Scientist: The target is a putative 60S ribosomal protein L27-A from Entamoeba: MSKILAPGRVVIILSGRFAGKKAVVSSVNLQGTKDRKYGFVTVVGVERAPLKITRKMSAKVQQMRTSVKSFCKVINVNHVMPTKYTVSLDQFNLIKEVKINTFEAGKVYPISQKKAISSQFAEEYRKGKESWLFTKLRF

The starting binder is a nanobody: QLQLVESGGGLVQAGGSMRLSCAASGSIADDYMGWHRQAPGKQRELVAAIWDDFIKYDDSVKGRFTISRDNTKNTVYLQMNSLKVEDTAVYYCARSQNLRDDKFYWGQGTQVTVSS

Co-folded model of the target and the binder:
Amino acid sequence: MSKILAPGRVVIILSGRFAGKKAVVSSVNLQGTKDRKYGFVTVVGVERAPLKITRKMSAKVQQMRTSVKSFCKVINVNHVMPTKYTVSLDQFNLIKEVKINTFEAGKVYPISQKKAISSQFAEEYRKGKESWLFTKLRF
Amino acid sequence: QLQLVESGGGLVQAGGSMRLSCAASGSIADDYMGWHRQAPGKQRELVAAIWDDFIKYDDSVKGRFTISRDNTKNTVYLQMNSLKVEDTAVYYCARSQNLRDDKFYWGQGTQVTVSS
């Protein structure tokens, strides 16, 4: 278990508001902390997927339609399912720097880092990279 | 259509055992498959999940429940042993096709009732 849950690992969230969403592991703490006495992971994922764009759209319209709403969560390790997929943290470098800490007005940190990550995701989407992060299967 | 059909639920006394089945349309070999449950007035909660070689259990069922699957029958199972009244719920099969889905597909559910 511990070796498979490492920064860059793609996971599926199993419970809560984001159940069924895919996310990338930012950091792992299997021992827990004084305030969180269970193994946990910090994950970053896409809450709202970007819209499709065409070559006829202006650059402004393309930028507006490709905005990304990301999320950052600390989750019990038993509530994520690892997958065999990973992402390059050199390409998504802000993912590895996410910090959520209850002792530092941590809600402020996640919000600002969340916006920066959302911008990075949008940029990578416009380049066409890492499509698994943004691809949906339609029925 | 993507279809999931749960079966095997019913009434059982505390301490007893029950096996749930979920038959899926199409191959499940590369899919996430899982069991979740929802008691009246509560949120739907994870019970057990399987994807590739990985299996997860919620702490409340670990050691008592076993998830397994048969890819030749496109069926996932939940063996429930040492049942408790607290296990009473509607049990739902969940499926996510590869990493292309951003939500789970659910069956209609099967009722499990554990009496004391």

Where do they meet?

Colleague: On target strands bearing I12, K22 and M81, and on nearby loops. Binder Y32, L46, W51, F54, K56, L99 and F104 cover a largely hydrophobic patch around target I12, L14 and M81, while binder D58 and D59 hydrogen-bond to target H79 and N78, respectively. Numbering is sequential along each chain, with no antibody scheme. Every structure and binding effect here is computed rather than measured.

Scientist: I'm thinking about K56->M for the binder. Worth it?

Colleague: Probably not; binding is predicted to fall sharply. In CDR2, K56 lies against target L14 and M81 and hydrogen-bonds to the backbone of V77. Methionine cannot donate that bond, which may be why the variant has no reliable docking position.

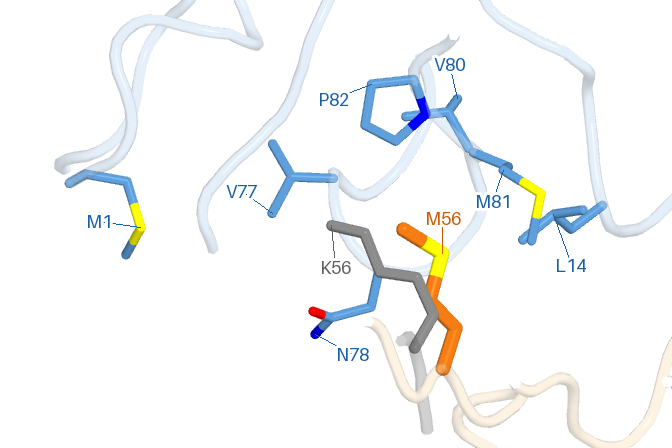
K56->M near target L14, V77 and M81, with the old side chain gray, the new one orange and target residues blue. These views use one predicted model apiece and draw its polar contacts as dashes; the text follows the consensus of the predictions, so the two can differ.

Scientist: Does K56->G reduce the binder's affinity?

Colleague: Yes, predicted affinity drops steeply, and the modelled complex is again uncertain. Glycine removes both the amine that reaches target V77 and the carbon chain that rests on L14 and M81. Lysine stays.

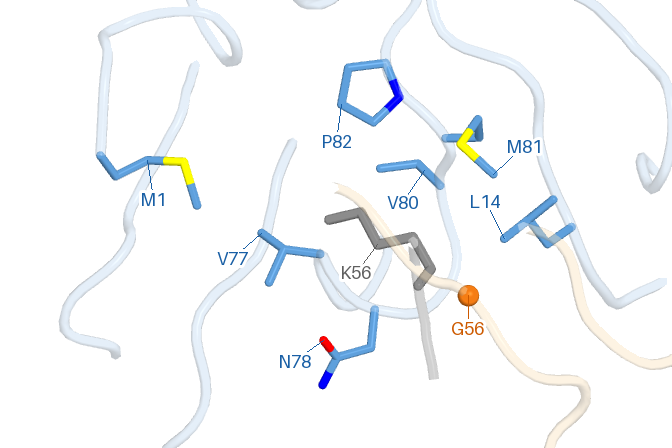
K56->G beside target L14, V77 and M81.

Scientist: Is F54->N enhancing, neutral or detrimental?

Colleague: Detrimental, by prediction. This CDR2 ring touches target I4, M81, P82 and T83. Asparagine may suit those mostly nonpolar neighbours poorly, but the variant cannot be placed well enough to tell.

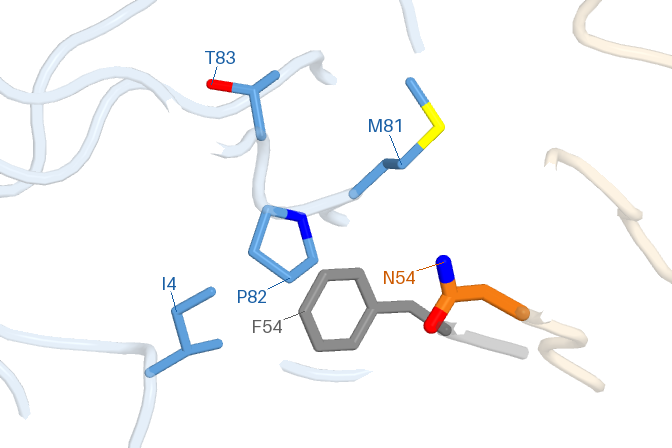
F54->N with target I4, M81, P82 and T83.

Scientist: Is binding lost with R100->Y?

Colleague: Yes, modelled binding declines greatly, with no convincing arrangement of the complex. The substitution trades a flexible cation in CDR3 for an aromatic ring. Yet R100 only grazes target K22, T135, K136 and L137, so its contacts don't explain the loss.

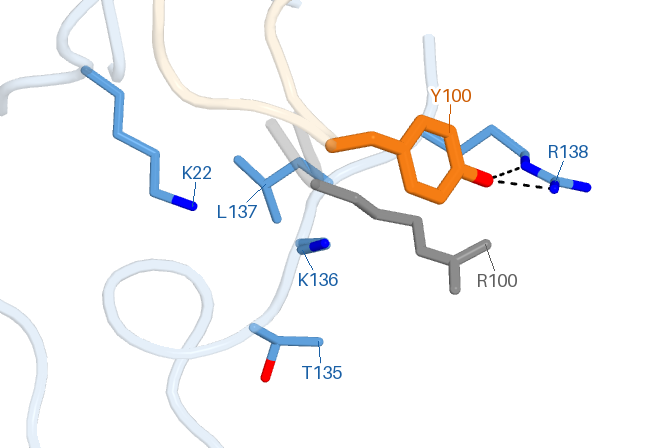
R100->Y near target K22 and T135 through R138.

Scientist: Does F54->T make this a weaker binder?

Colleague: No, a stronger one is predicted. Threonine gives up the ring's contacts with target I4, P82 and T83, keeps M81 and hydrogen-bonds to K3. Elsewhere, binder D52 gains a salt bridge to target K3, while binder N98 and R100 settle against target F139 and K136, respectively. Asparagine is also small and polar, so threonine's branched shape or hydroxyl placement may be what matters. This variant becomes the parent, the design that further substitutions are made in and compared with.

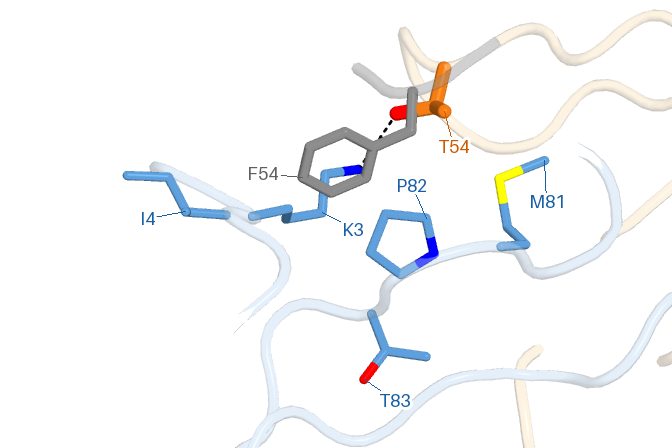
F54->T among target K3, I4, M81, P82 and T83.

Scientist: Tell me whether I50->T affects binding.

Colleague: It seems to: computed binding weakens a lot. I50 in CDR2 only brushes target M81, and threonine makes no lasting contact. Isoleucine might support the nanobody's own structure, but the interface contacts leave the cause open.

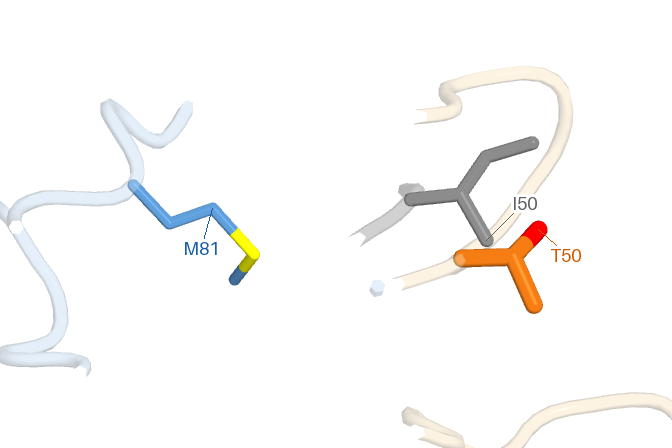
I50->T beside target M81.

Scientist: Would N98->D be worth making?

Colleague: Probably not in this parent; a large fall in binding is predicted. N98 in CDR3 rests against target F139, and with aspartate no dependable binding geometry emerges. A charge may be hard to accommodate as the loop sits here.

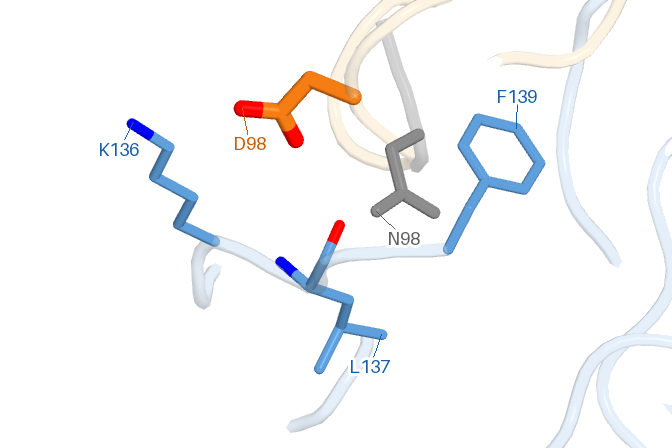
N98->D near target K136, L137 and F139.

Scientist: Does F104->L reduce affinity?

Colleague: Yes, affinity is expected to decrease markedly. This CDR3 ring spans target I12, L14, A19 and G20, whereas the leucine variant has no clear placement. Hydrophobicity alone seems insufficient, and the patch may need a broad, flat side chain.

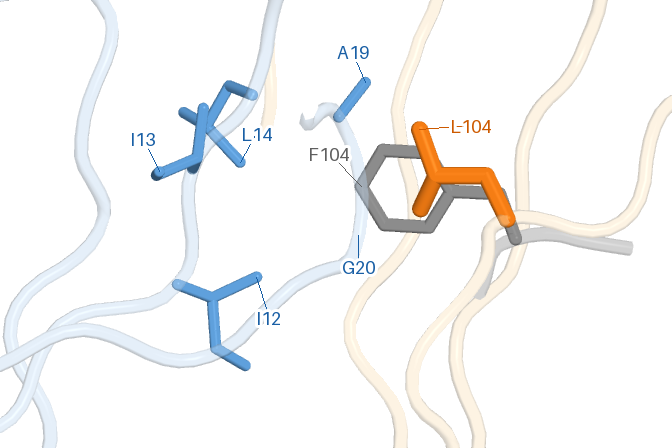
F104->L with target I12, L14, A19 and G20.

Scientist: How would you classify W51->L: enhancing, neutral or detrimental?

Colleague: Enhancing, in the prediction. Leucine keeps this CDR2 position's contacts with target M81 and T83. Binder Y32 now reaches target I12, while binder N98 leaves target F139. The smaller hydrophobe may let the surrounding loops seat differently. L51 joins T54 in the parent.

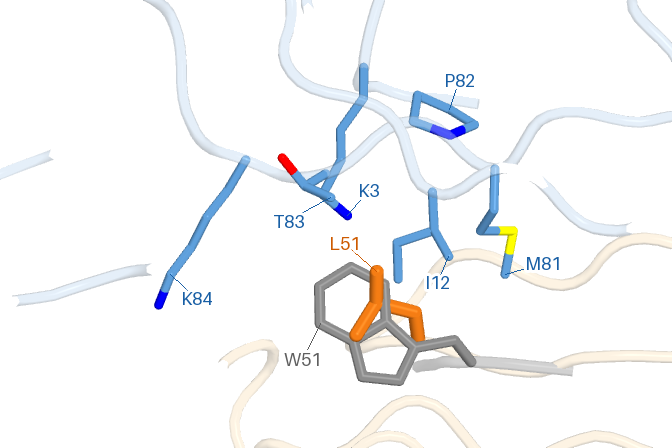
W51->L near target I12, M81 and T83.

Scientist: In this parent, is binding lost with N98->D?

Colleague: No, a gain is predicted. Here N98 has no stable partner, whereas aspartate lies against target K136, L137 and R138, a basic stretch that plausibly welcomes its charge. Binder S96 gains a hydrogen bond to target K22, and binder Q97 pairs backbones with target F139. Binder L99 picks up target W132 but loses T83 and its backbone bond to K22.

The two parents given this substitution differ only at binder position 51, so its effect depends on that residue. D98 is carried forward.

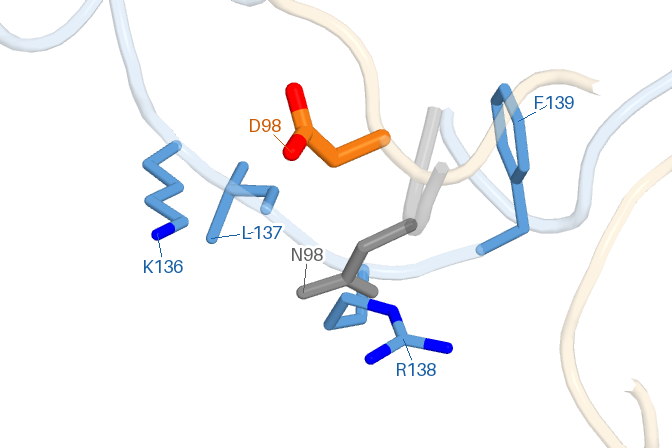
N98->D alongside target K136, L137, R138 and F139.

Scientist: Does K56->W make the binder weaker?

Colleague: Yes, much weaker by prediction, with no trustworthy docking. Lysine here touches target L14, N78 and M81 and still bonds to the V77 backbone. Together with the methionine and glycine variants, this suggests a need for a slender side chain tipped with a hydrogen-bond donor.

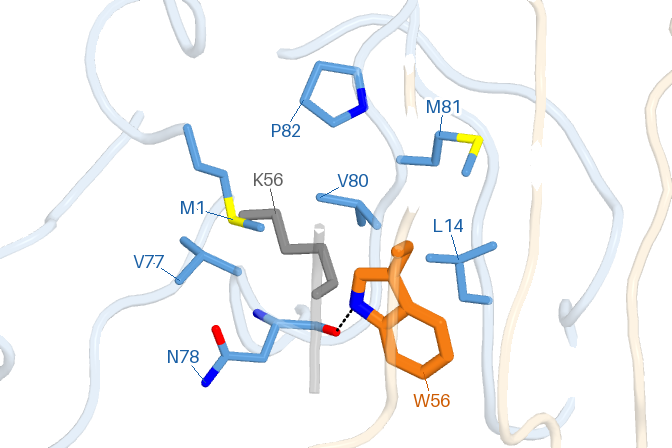
K56->W among target L14, V77, N78 and M81.

Scientist: Tell me whether D30->F affects binding.

Colleague: It doesn't appear to in the prediction. D30 in CDR1 skims target R138 and F139, and phenylalanine skims only F139. Binder S96 loses its contact with target F139 at no evident cost. The position seems peripheral, and the parent keeps D30.

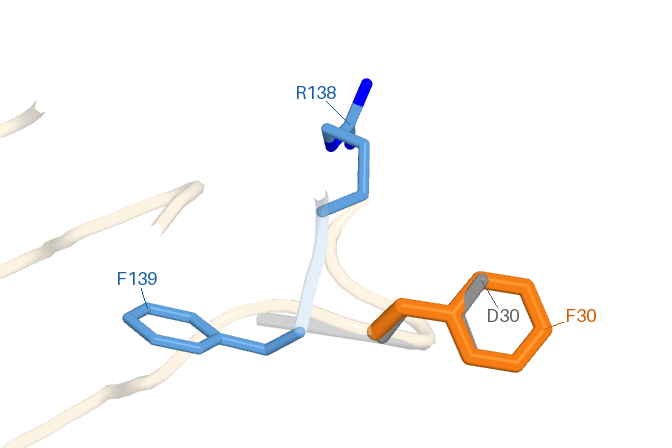
D30->F near target R138 and F139.

Scientist: What about A49->M? Worth it?

Colleague: Probably not; binding is predicted to fall a long way. A49 in CDR2 sits just within reach of target L14 and M81. Methionine leaves the complex unresolved, perhaps because its length crowds the neighbouring residues.

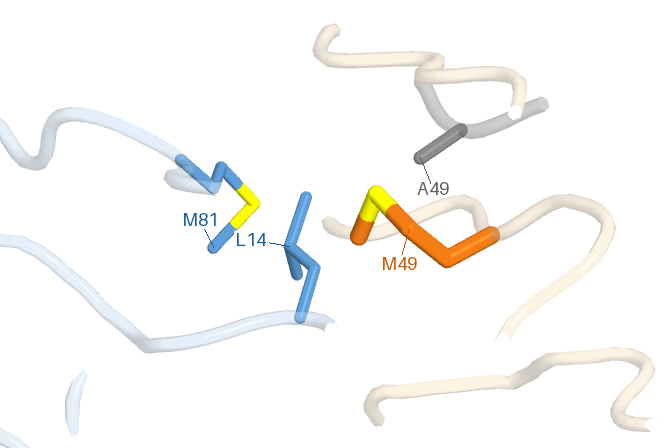
A49->M beside target L14 and M81.

Scientist: Does L99->F reduce affinity?

Colleague: Yes, modelled affinity decreases. L99 in CDR3 nestles among target Y85, W132, L137 and F139 and pairs backbones with L137. Phenylalanine adds target V10 and K22 but loses W132 and that backbone bond. Binder D31 and Q97 also lose their bonds to target R138, and binder S96 leaves target F139. The larger ring may displace the target's C-terminal tail.

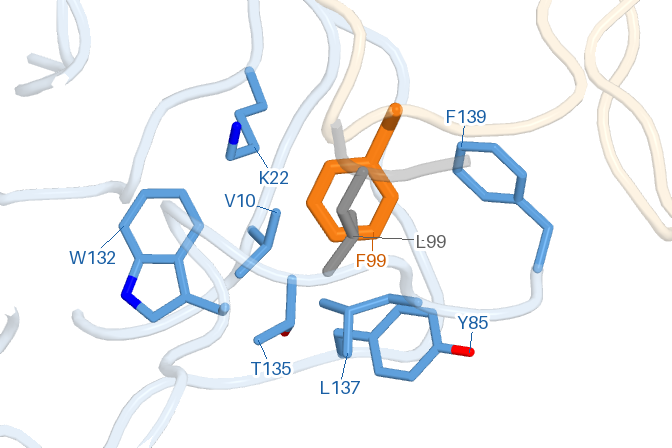
L99->F among target V10, K22, Y85, W132, L137 and F139.

Scientist: Classify D98->T: enhancing, neutral or detrimental?

Colleague: Detrimental, as computed. Aspartate's contacts with target K136, L137 and R138 give way to glancing ones with I12 and K22. Binder K56 and K103 gain bonds to the backbone of target V80 and G20, respectively. However, binder D31 loses its salt bridge to target R138, and binder Y32 and L46 part from target F139 and H79. Since neither threonine nor asparagine holds the basic tail in this background, the negative charge probably helps.

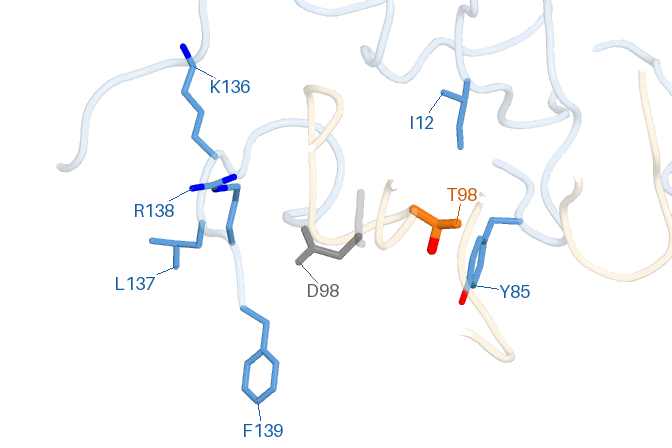
D98->T with target I12, K136, L137 and R138.

Scientist: Is binding lost with Y32->R?

Colleague: Yes, predicted binding declines heavily. The CDR1 tyrosine touches target I12, L14, M81 and F139, and arginine keeps only L14. Binder D31, L51 and S96 also lose their links to target R138, T83 and K22, respectively. A charged group probably suits this hydrophobic centre poorly.

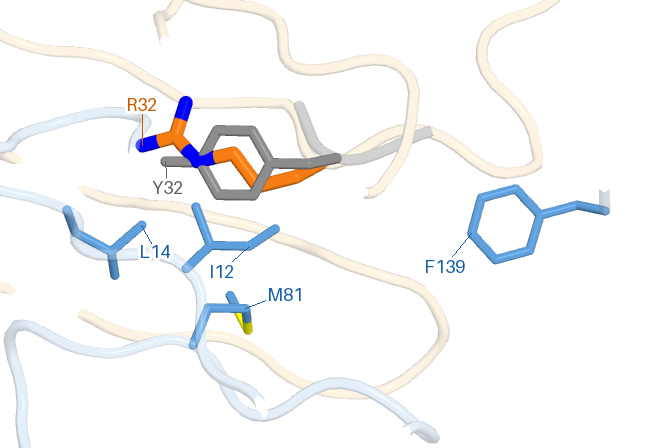
Y32->R among target I12, L14, M81 and F139.

Scientist: Does R100->Y make the current parent a weaker binder?

Colleague: No, expected binding is about unchanged. Arginine now lies along target F134, T135 and K136. Tyrosine retains F134 and K136, though binder D98 loses target L137. The substitution that is so costly in the starting design may be tolerated because CDR3 now has other anchors. R100 stays.

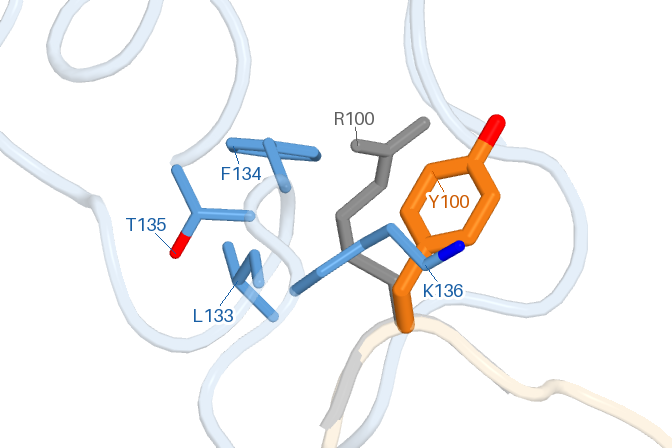
R100->Y alongside target F134, T135 and K136.

Scientist: Tell me whether Y57->S affects binding.

Colleague: It doesn't appear to; predicted binding is similar. Either side chain at this CDR2 position only just meets target N78. Binder K62 gains a hydrogen bond to that residue without evident benefit, so the parent keeps Y57.

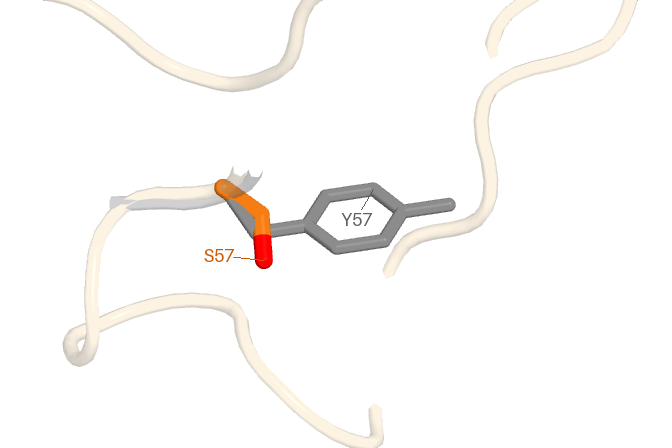
Y57->S, with no target residue close enough to be drawn.

Scientist: Which variant ranks highest overall?

Colleague: The one combining F54->T, W51->L and N98->D. It is predicted to bind far better than the start, with moderate confidence in its interface. Its sequence is: QLQLVESGGGLVQAGGSMRLSCAASGSIADDYMGWHRQAPGKQRELVAAILDDTIKYDDSVKGRFTISRDNTKNTVYLQMNSLKVEDTAVYYCARSQDLRDDKFYWGQGTQVTVSS

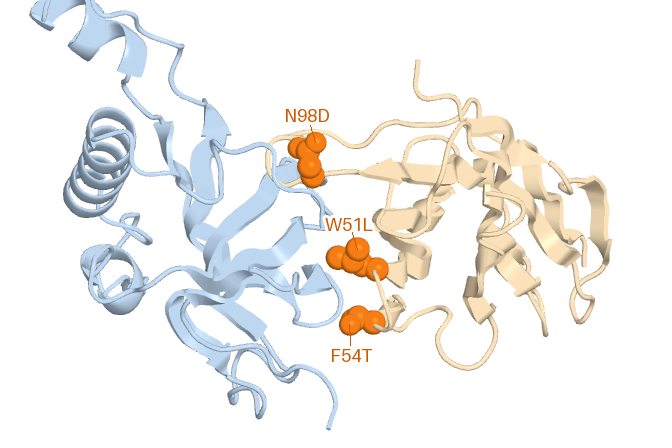
The whole final complex, with the target pale blue, the binder pale orange and side chains that differ from the start as orange spheres.

Scientist: So what does this target want from a binder?

Colleague: The predictions favor well-fitted cover for target I12, L14 and M81: aromatic rings at binder 32 and 104, leucine over tryptophan at 51, and threonine at 54. Beside that patch they favor lysine at binder 56, reaching the backbone of target V77. Binder D58 and D59 add hydrogen bonds nearby, though no variant tests them.

They also favor a grip on the target's tail, K136 through F139. With binder L51 in place, that means aspartate at 98 and leucine at 99, supported by CDR3 backbone bonds and binder D31's salt bridge to target R138.

Binder positions 30 and 57 appear tolerant, and 100 accepts tyrosine only in the improved background. The predictions argue against extra bulk at binder 49 or 99, threonine at 50 or 98, asparagine at 54, arginine at 32, and giving up K56 or the ring at 104.